User: The target is a rhodanese-related sulfurtransferase from Rhodobacterales: MTNYQLPNISAEDAIAALNTSQPPVLIDVRKEQARGAIGVQGAIWINPMTLDHQQASAMPRGSTLIYCVHGHEVSQFACALARIHGVDAKYVIGGFAALAATGARMEDFA

The starting nanobody is: EVQLVESGGGLVQAGGSLRLSCVASGITLSNRITAWYRQPPGNERDWVATIYRGYTDYADSVKGRFTVSRDNAKNTLYLQMNSLEPEDTATYYCWDLQTRIWGQGTLVTVSS

Predicted structure:
């Protein structure tokens, strides 16, 4: 199978980037029902079911990390859409699950 | 509920300046991607500027003339518009990317 992968990042490297003095924008695209009350610290939630070209066109162009639950089609779609609009976007391999398992700092989104 | 309320629009002569305000309630602007858009009469809404924390970006047509900023204590987004041209005539909207909520708009008319 040809490996047409969008730019991506491991959970370990994502956490390292988030702990720098100039962290990337962090976007949570877990579906609303899968999101729960807790997310990675500093993440901005965007509803993946309504995410459109207008939102993507208004995003900052700098480094942006995008995660869903497991790093499958949802975060990859969001990553592709953002990149069409010039965002330096990467999706997180393994998604929220991998970030949590690797020790990412969390916060309540209640 | 989330509300965005723009103000500061009005009639101004070409070459003049205006500062638009957008007061937010129901959300805290400091950690959000927010933007200004404008809709010229009879046209689609066009992106003007985005702000997220300390990062700003602008449409080419307004670079160097418009400045977006935010006052976190007042939960207010600003658009400083200088060297206004008749082509800047539009209803200006603030917009929250995450909720996709628009303000009701404030009309700016630039006369020649």
């Amino acid at each position: 199978m040809t490996n047409y992968q969008l730019p991506n990042i491991s959970a370990e490297d994502a956490i390292a980037a988030l702990n720098t003095s100039q962290p990337p924008v962090l976007i949570d695209v877990r579906k609303e029902q899968a999101r729960g009350a807790i997310g990675v610290q500093g993440a901005i939630w965007i509803n993946p079911m309504t995410l459109d070209h207008q939102q993507a066109s208004a995003m900052p162009r700098g480094s942006t990390l995008i995660y869903c639950v497991h790093g499958h089609e949802v975060s990859q779609f969001a990553c592709a859409l953002a990149r069409i609009h010039g965002v330096d976007a990467k999706y997180v391999i393994g998604g929220f699950a991998a970030l949590a398992a690797t020790g990412a700092r969390m916060e309540d989104f209640a | 509920e989330v509300q965005l309320v723009e103000s500061g629009g009005g009639l101004v002569q070409a070459g003049g300046s205006l500062r638009l305000s957008c007061v937010a309630s129901g959300i805290t602007l400091s950690n959000r991607i927010t933007a200004w858009y404008r809709q010229p009469p009879g046209n689609e809404r066009d992106w003007v500027a985005t702000i997220y924390r300390g990062y700003t970006d602008y449409a080419d047509s307004v670079k160097g003339r418009f400045t977006v900023s935010r006052d976190n204590a007042k939960n207010t987004l600003y658009l400083q518009m200088n060297s206004l041209e008749p082509e800047d005539t539009a209803t200006y909207y603030c917009w929250d990317l995450q909720t996709r909520i628009w303000g009701q708009g404030t009309l700016v008319t630039v006369s020649s």

How does it sit?

Reply: All structures and binding effects here are computed, not measured. Numbering is sequential along each chain.

The binder's Ile33 (CDR1) and Tyr52 (CDR2) lie against target Ile44 and Pro60, with Tyr52 also reaching Val25. Binder Thr50 (CDR2) hydrogen-bonds to the backbone of target Ala58, which framework Trp47 also touches.

In CDR3, Trp95 covers the target's helical Gln54, Gln55 and Ala58. Leu97 nestles among target Ile46, Gln55, Ala58 and Met59, and its backbone bonds to Gln55. Binder Gln98 bonds to the backbone of target Trp45, while binder Arg100 forms a salt bridge with target Asp52 and bonds to the backbone of target Thr50.

User: What happens with Y52I, W95Y and L97R together?

Reply: Predicted binding is greatly reduced, and the variant has no reliable pose. Two aromatic contacts change and a charge enters a largely nonpolar spot, but the mutations can't be judged separately.

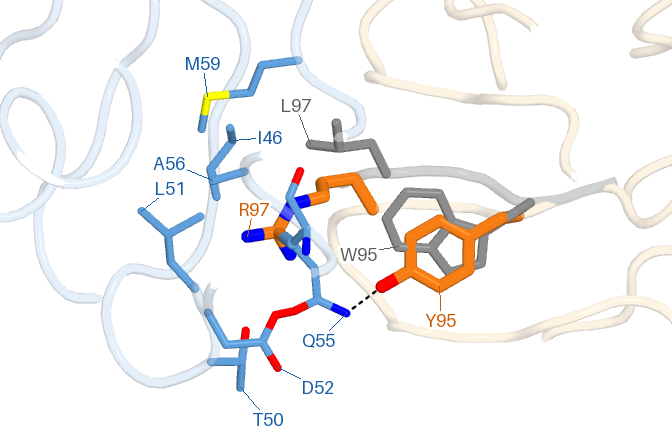
L97R and W95Y near target Ile46, Gln55 and Met59, with old side chains gray, new ones orange and target residues blue. Here and below, any dashes link polar atoms that lie close in one sampled model; only those that persist from model to model count as bonds in the text.

User: And L97F alone?

Reply: Computed binding goes down sharply. Phenylalanine keeps target Ile46, Gln55 and Met59 but loses Ala58. Binder Gln98 loses its bond to target Trp45, although framework Tyr37 gains contacts. The site may be particular about leucine's shape.

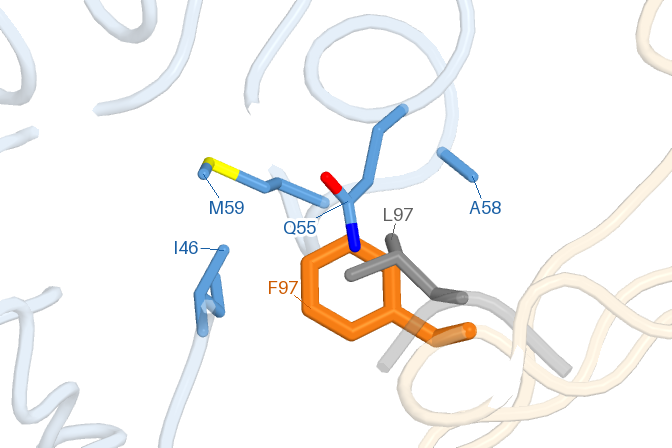
L97F among target Ile46, Gln55, Ala58 and Met59.

User: What about R100Q?

Reply: There is a large drop in predicted binding, with no dependable placement. Glutamine can hydrogen-bond but cannot form the salt bridge to target Asp52, so the positive charge probably matters.

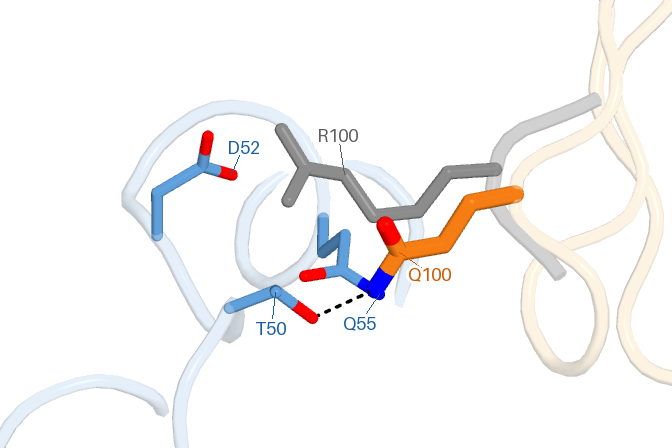
R100Q beside target Thr50, Asp52 and Gln55.

User: How do Y52R, R53Y and L97Q fare?

Reply: Computed binding falls steeply, and the pose is uncertain. Binder Arg53 in CDR2 only grazes target Gly42, so the likelier trouble is putting polar side chains at the two packing positions.

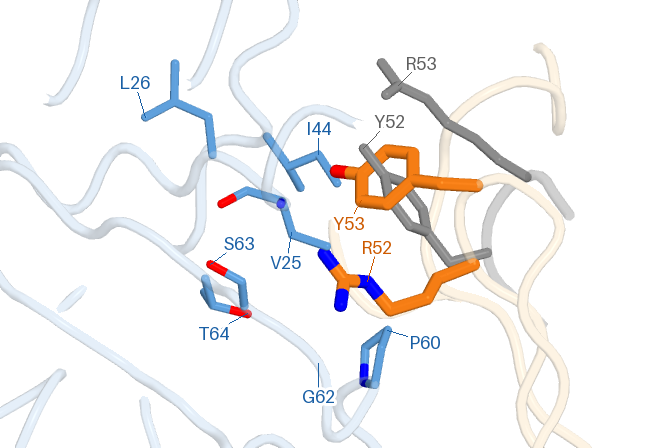
Y52R and R53Y, overlaid on the earlier pose, near target Val25, Ile44 and Pro60.

User: T50N with R100S?

Reply: Predicted binding is much reduced, without a trustworthy pose. Serine removes the charge facing target Asp52, which could be enough, while asparagine changes the binder's partner for target Ala58.

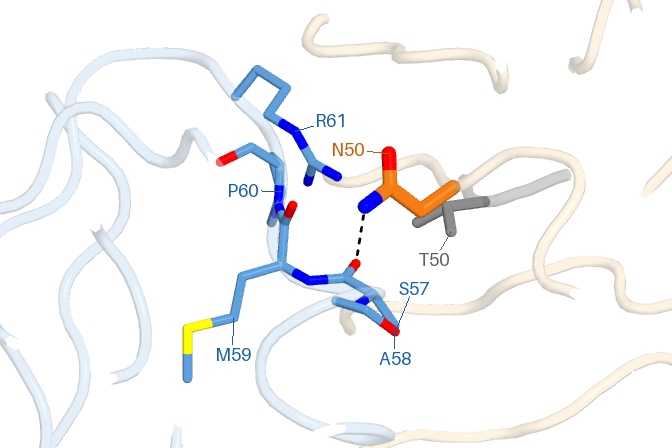
T50N near target Ala58, Met59 and Pro60.

User: What does Y52R do by itself?

Reply: It sends computed binding far down and leaves the placement unresolved. A flexible, charged side chain seems a poor substitute for a ring lying on target Val25, Ile44 and Pro60.

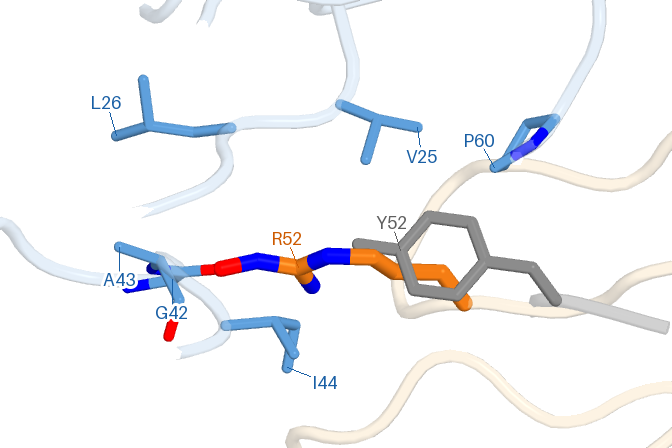
Y52R facing target Val25, Ile44 and Pro60.

User: And the uncharged Y52Q?

Reply: Predicted binding is again greatly reduced, with no settled pose. Charge alone therefore doesn't explain the arginine result. This patch of the target may need a flat ring.

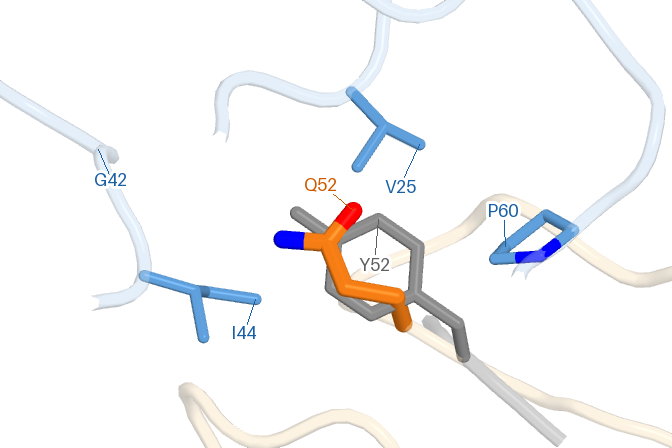
Y52Q near target Val25, Ile44 and Pro60.

User: How about Y52M with L97D?

Reply: Computed binding goes down heavily, and no clear pose emerges. Methionine is nonpolar but lacks a ring, and aspartate risks burying a charge beside target Ile46 and Met59. Either could be responsible.

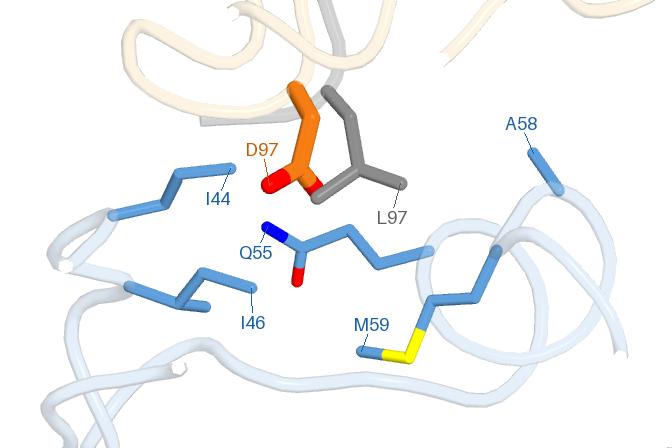
L97D, overlaid on the earlier pose, near target Ile46, Gln55 and Met59.

User: What about R53Q, L97Q and R100K?

Reply: The trio greatly reduces predicted binding and cannot be placed reliably. Replacing the binder's well-packed Leu97 with a polar amide is a plausible cause, though this variant doesn't isolate it.

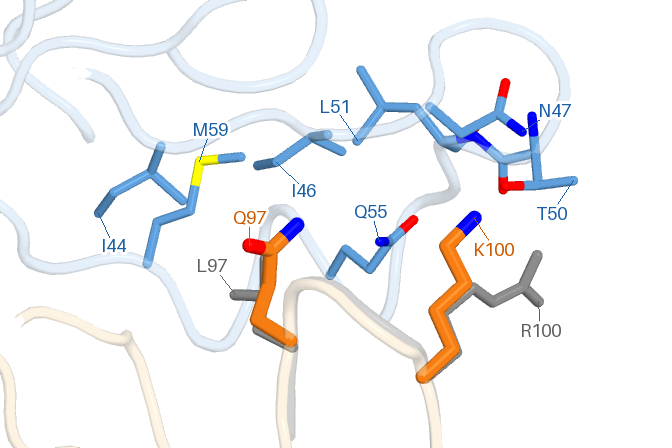
L97Q and R100K, overlaid on the earlier pose, near target Ile46, Thr50 and Gln55.

User: And R100K on its own?

Reply: Predicted binding is improved, making this the current lead. Lysine keeps the salt bridge to target Asp52, the bond to the backbone of target Thr50 and the contact with Gln55, and now also packs against that threonine. Its slimmer tip may fit better. The previous variant's loss thus probably comes from its other mutations.

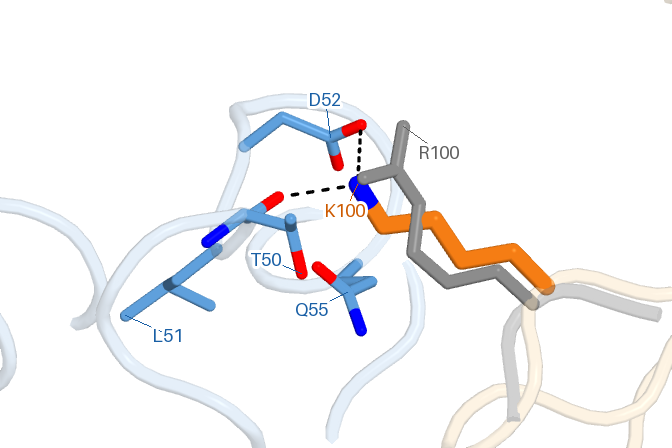
R100K beside target Thr50, Asp52 and Gln55.

User: From there, what does K100N do?

Reply: Computed binding drops far below the current lead's. Short, neutral asparagine merely brushes target Asp52, Gln54 and Gln55, losing both the salt bridge and the hydrogen bond. Binder Leu97 and Gln98 also lose contacts, though Tyr37 gains some. Reach and charge both appear useful here.

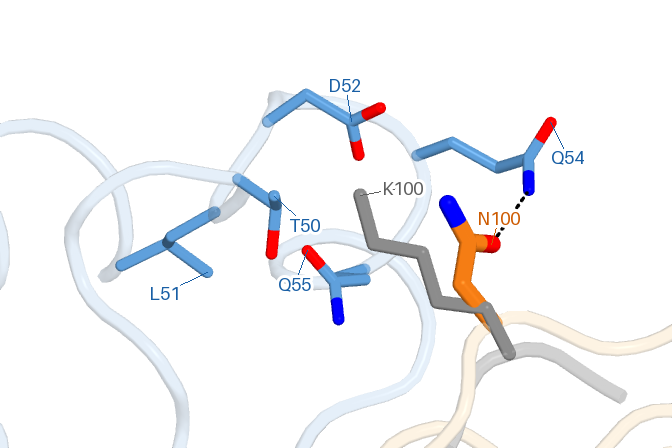
K100N near target Thr50, Asp52 and Gln55.

User: Keeping Lys100, what about T50N and L97Y?

Reply: Predicted binding is reduced by a wide margin, and the pose is in doubt. Tyrosine may misfit as phenylalanine seems to. T50N could also disturb the bond to target Ala58, but it hasn't appeared alone.

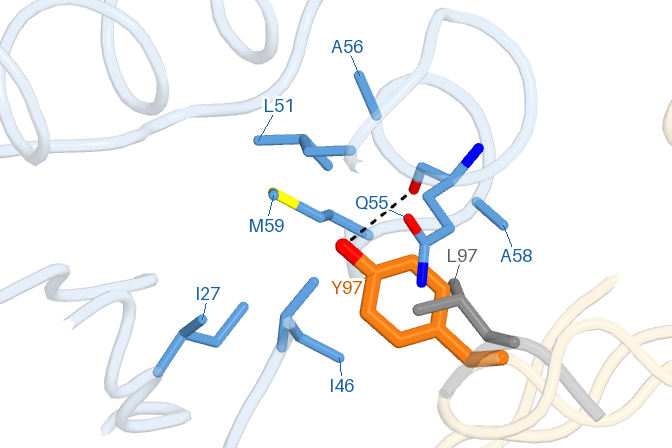
L97Y near target Ile46, Gln55, Ala58 and Met59.

User: And T50F with Y55I?

Reply: Computed binding goes down steeply, with no credible placement. In the current lead, binder Tyr55 in CDR2 rests on target Pro60 and bonds to the backbone of Arg61. Both mutations remove a hydroxyl, so lost hydrogen bonds may contribute, as may phenylalanine's bulk.

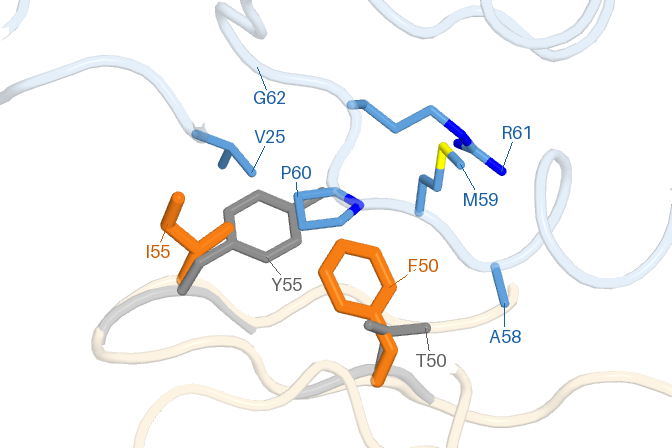
T50F and Y55I, overlaid on the earlier pose, near target Ala58, Pro60 and Arg61.

User: What does Q98L do?

Reply: It reduces predicted binding. Leucine's side chain cannot make glutamine's hydrogen bond to the backbone of target Trp45, and it only skims Trp45, Ile46 and Gln55. The added hydrophobicity apparently doesn't compensate.

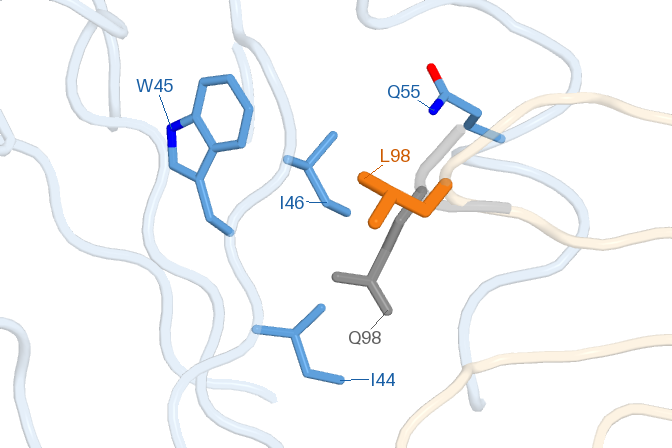
Q98L beside target Trp45, Ile46 and Gln55.

User: How about Y52H with D57N?

Reply: Computed binding goes up, and both mutations join the current lead. Histidine keeps a ring on target Val25, Ile44 and Pro60. In CDR2, binder Asn57 trades aspartate's salt bridge with target Arg61 for a bond to the backbone of Met59 and packing against Pro60 and Arg61.

Binder Thr50 also gains target Pro60, and binder Tyr55 gains Val25 and Gly62. The loop may be seated more closely, but neither mutation can take sole credit.

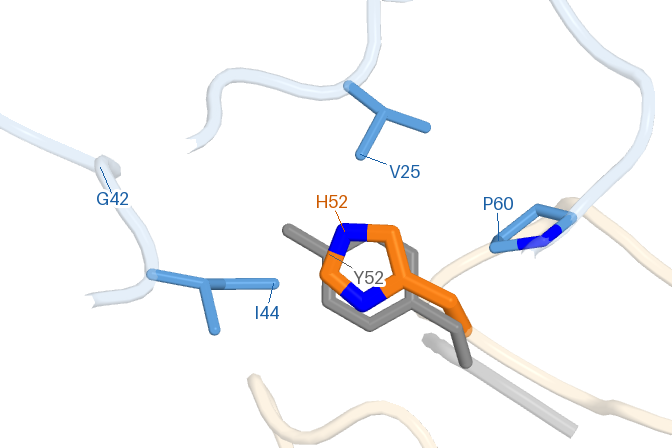
Y52H against target Val25, Ile44 and Pro60.

User: What about N31R in CDR1?

Reply: Predicted binding is essentially unchanged, so Asn31 stays. Asparagine lightly touches target Gly42, Ala43 and Ile44, whereas arginine forms a salt bridge with target Glu107. That pairing may do little more than repay the cost of shedding water.

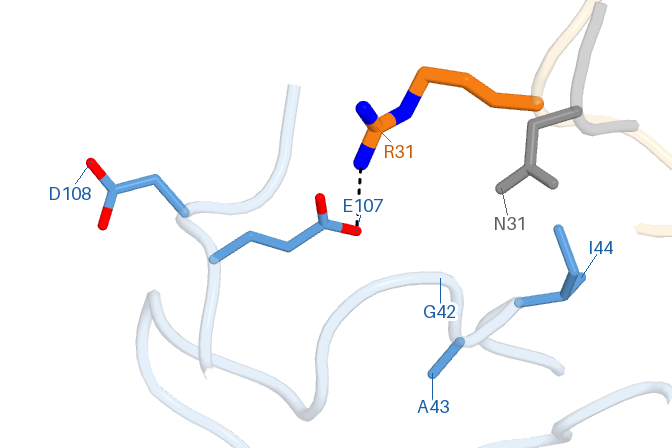
N31R near target Gly42, Ile44 and Glu107.

User: And Y55W with L97I?

Reply: Together they lower computed binding greatly. Binder Tyr55 now bonds to the backbone of target Pro23 and touches Val25 and Gly62, but tryptophan keeps only Gly62. Isoleucine loses target Ala58 and Met59, and binder Gln98 loses its bond to target Trp45. Hydrophobicity seems no substitute for fit, though each mutation's share is unknown.

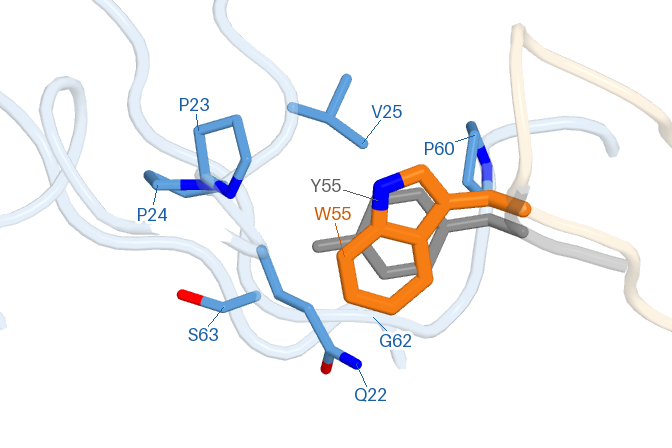
Y55W near target Pro23, Val25 and Gly62.

User: What happens with T34I, G54D and T56I?

Reply: Predicted binding is improved, and all three are kept. Binder positions 34 (CDR1) and 56 (CDR2) make no lasting target contact before or after, and the new Asp54 (CDR2) just grazes target Gln22. Elsewhere, binder Asn31 gains a bond to the backbone of target Gly42, and Gln98 packs against target Trp45. The mutated residues' own contacts don't explain the gain, which may come from altered loop shape.

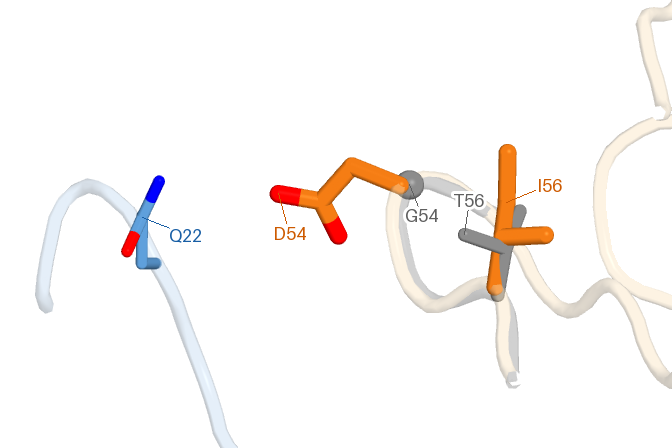
G54D and T56I, shown with target Gln22.

User: Which design is best overall?

Reply: That last variant, carrying T34I, Y52H, G54D, T56I, D57N and R100K. Its predicted binding is greatly improved over the start, and its interface is modelled with confidence.

Its sequence is: EVQLVESGGGLVQAGGSLRLSCVASGITLSNRIIAWYRQPPGNERDWVATIHRDYINYADSVKGRFTVSRDNAKNTLYLQMNSLEPEDTATYYCWDLQTKIWGQGTLVTVSS

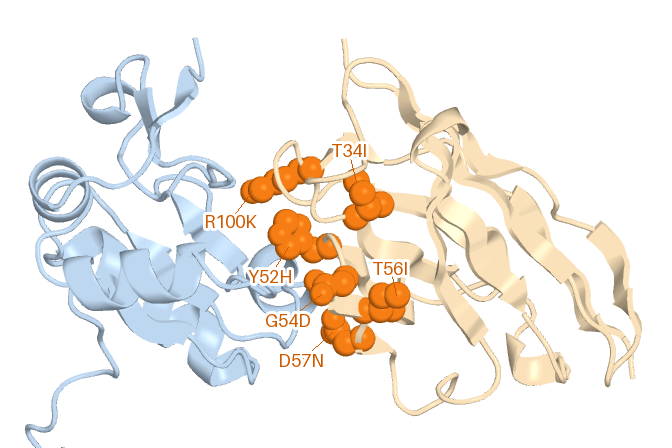
The final complex, with the target pale blue, the binder pale orange and side chains that differ from the start as orange spheres.

User: So what does this target want from a binder?

Reply: The predictions favor a long, positive side chain at binder position 100, preferably lysine, facing target Asp52. They favor leucine at 97, against target Ile46, Ala58 and Met59, and glutamine at 98, bonding to the backbone of target Trp45. At binder position 52, a ring suits target Val25, Ile44 and Pro60, with histidine alongside binder Asn57 doing best.

The binder's Ile33, Trp47, Thr50, Tyr55 and Trp95 supply further packing, with Thr50 and Tyr55 adding hydrogen bonds to the target's backbone, though none is mutated alone.

The predictions argue against neutral residues at binder position 100, arginine or glutamine at 52, leucine at 98 and phenylalanine at 97. Every other replacement of Leu97 also accompanies a large predicted loss, although always in combination with other mutations.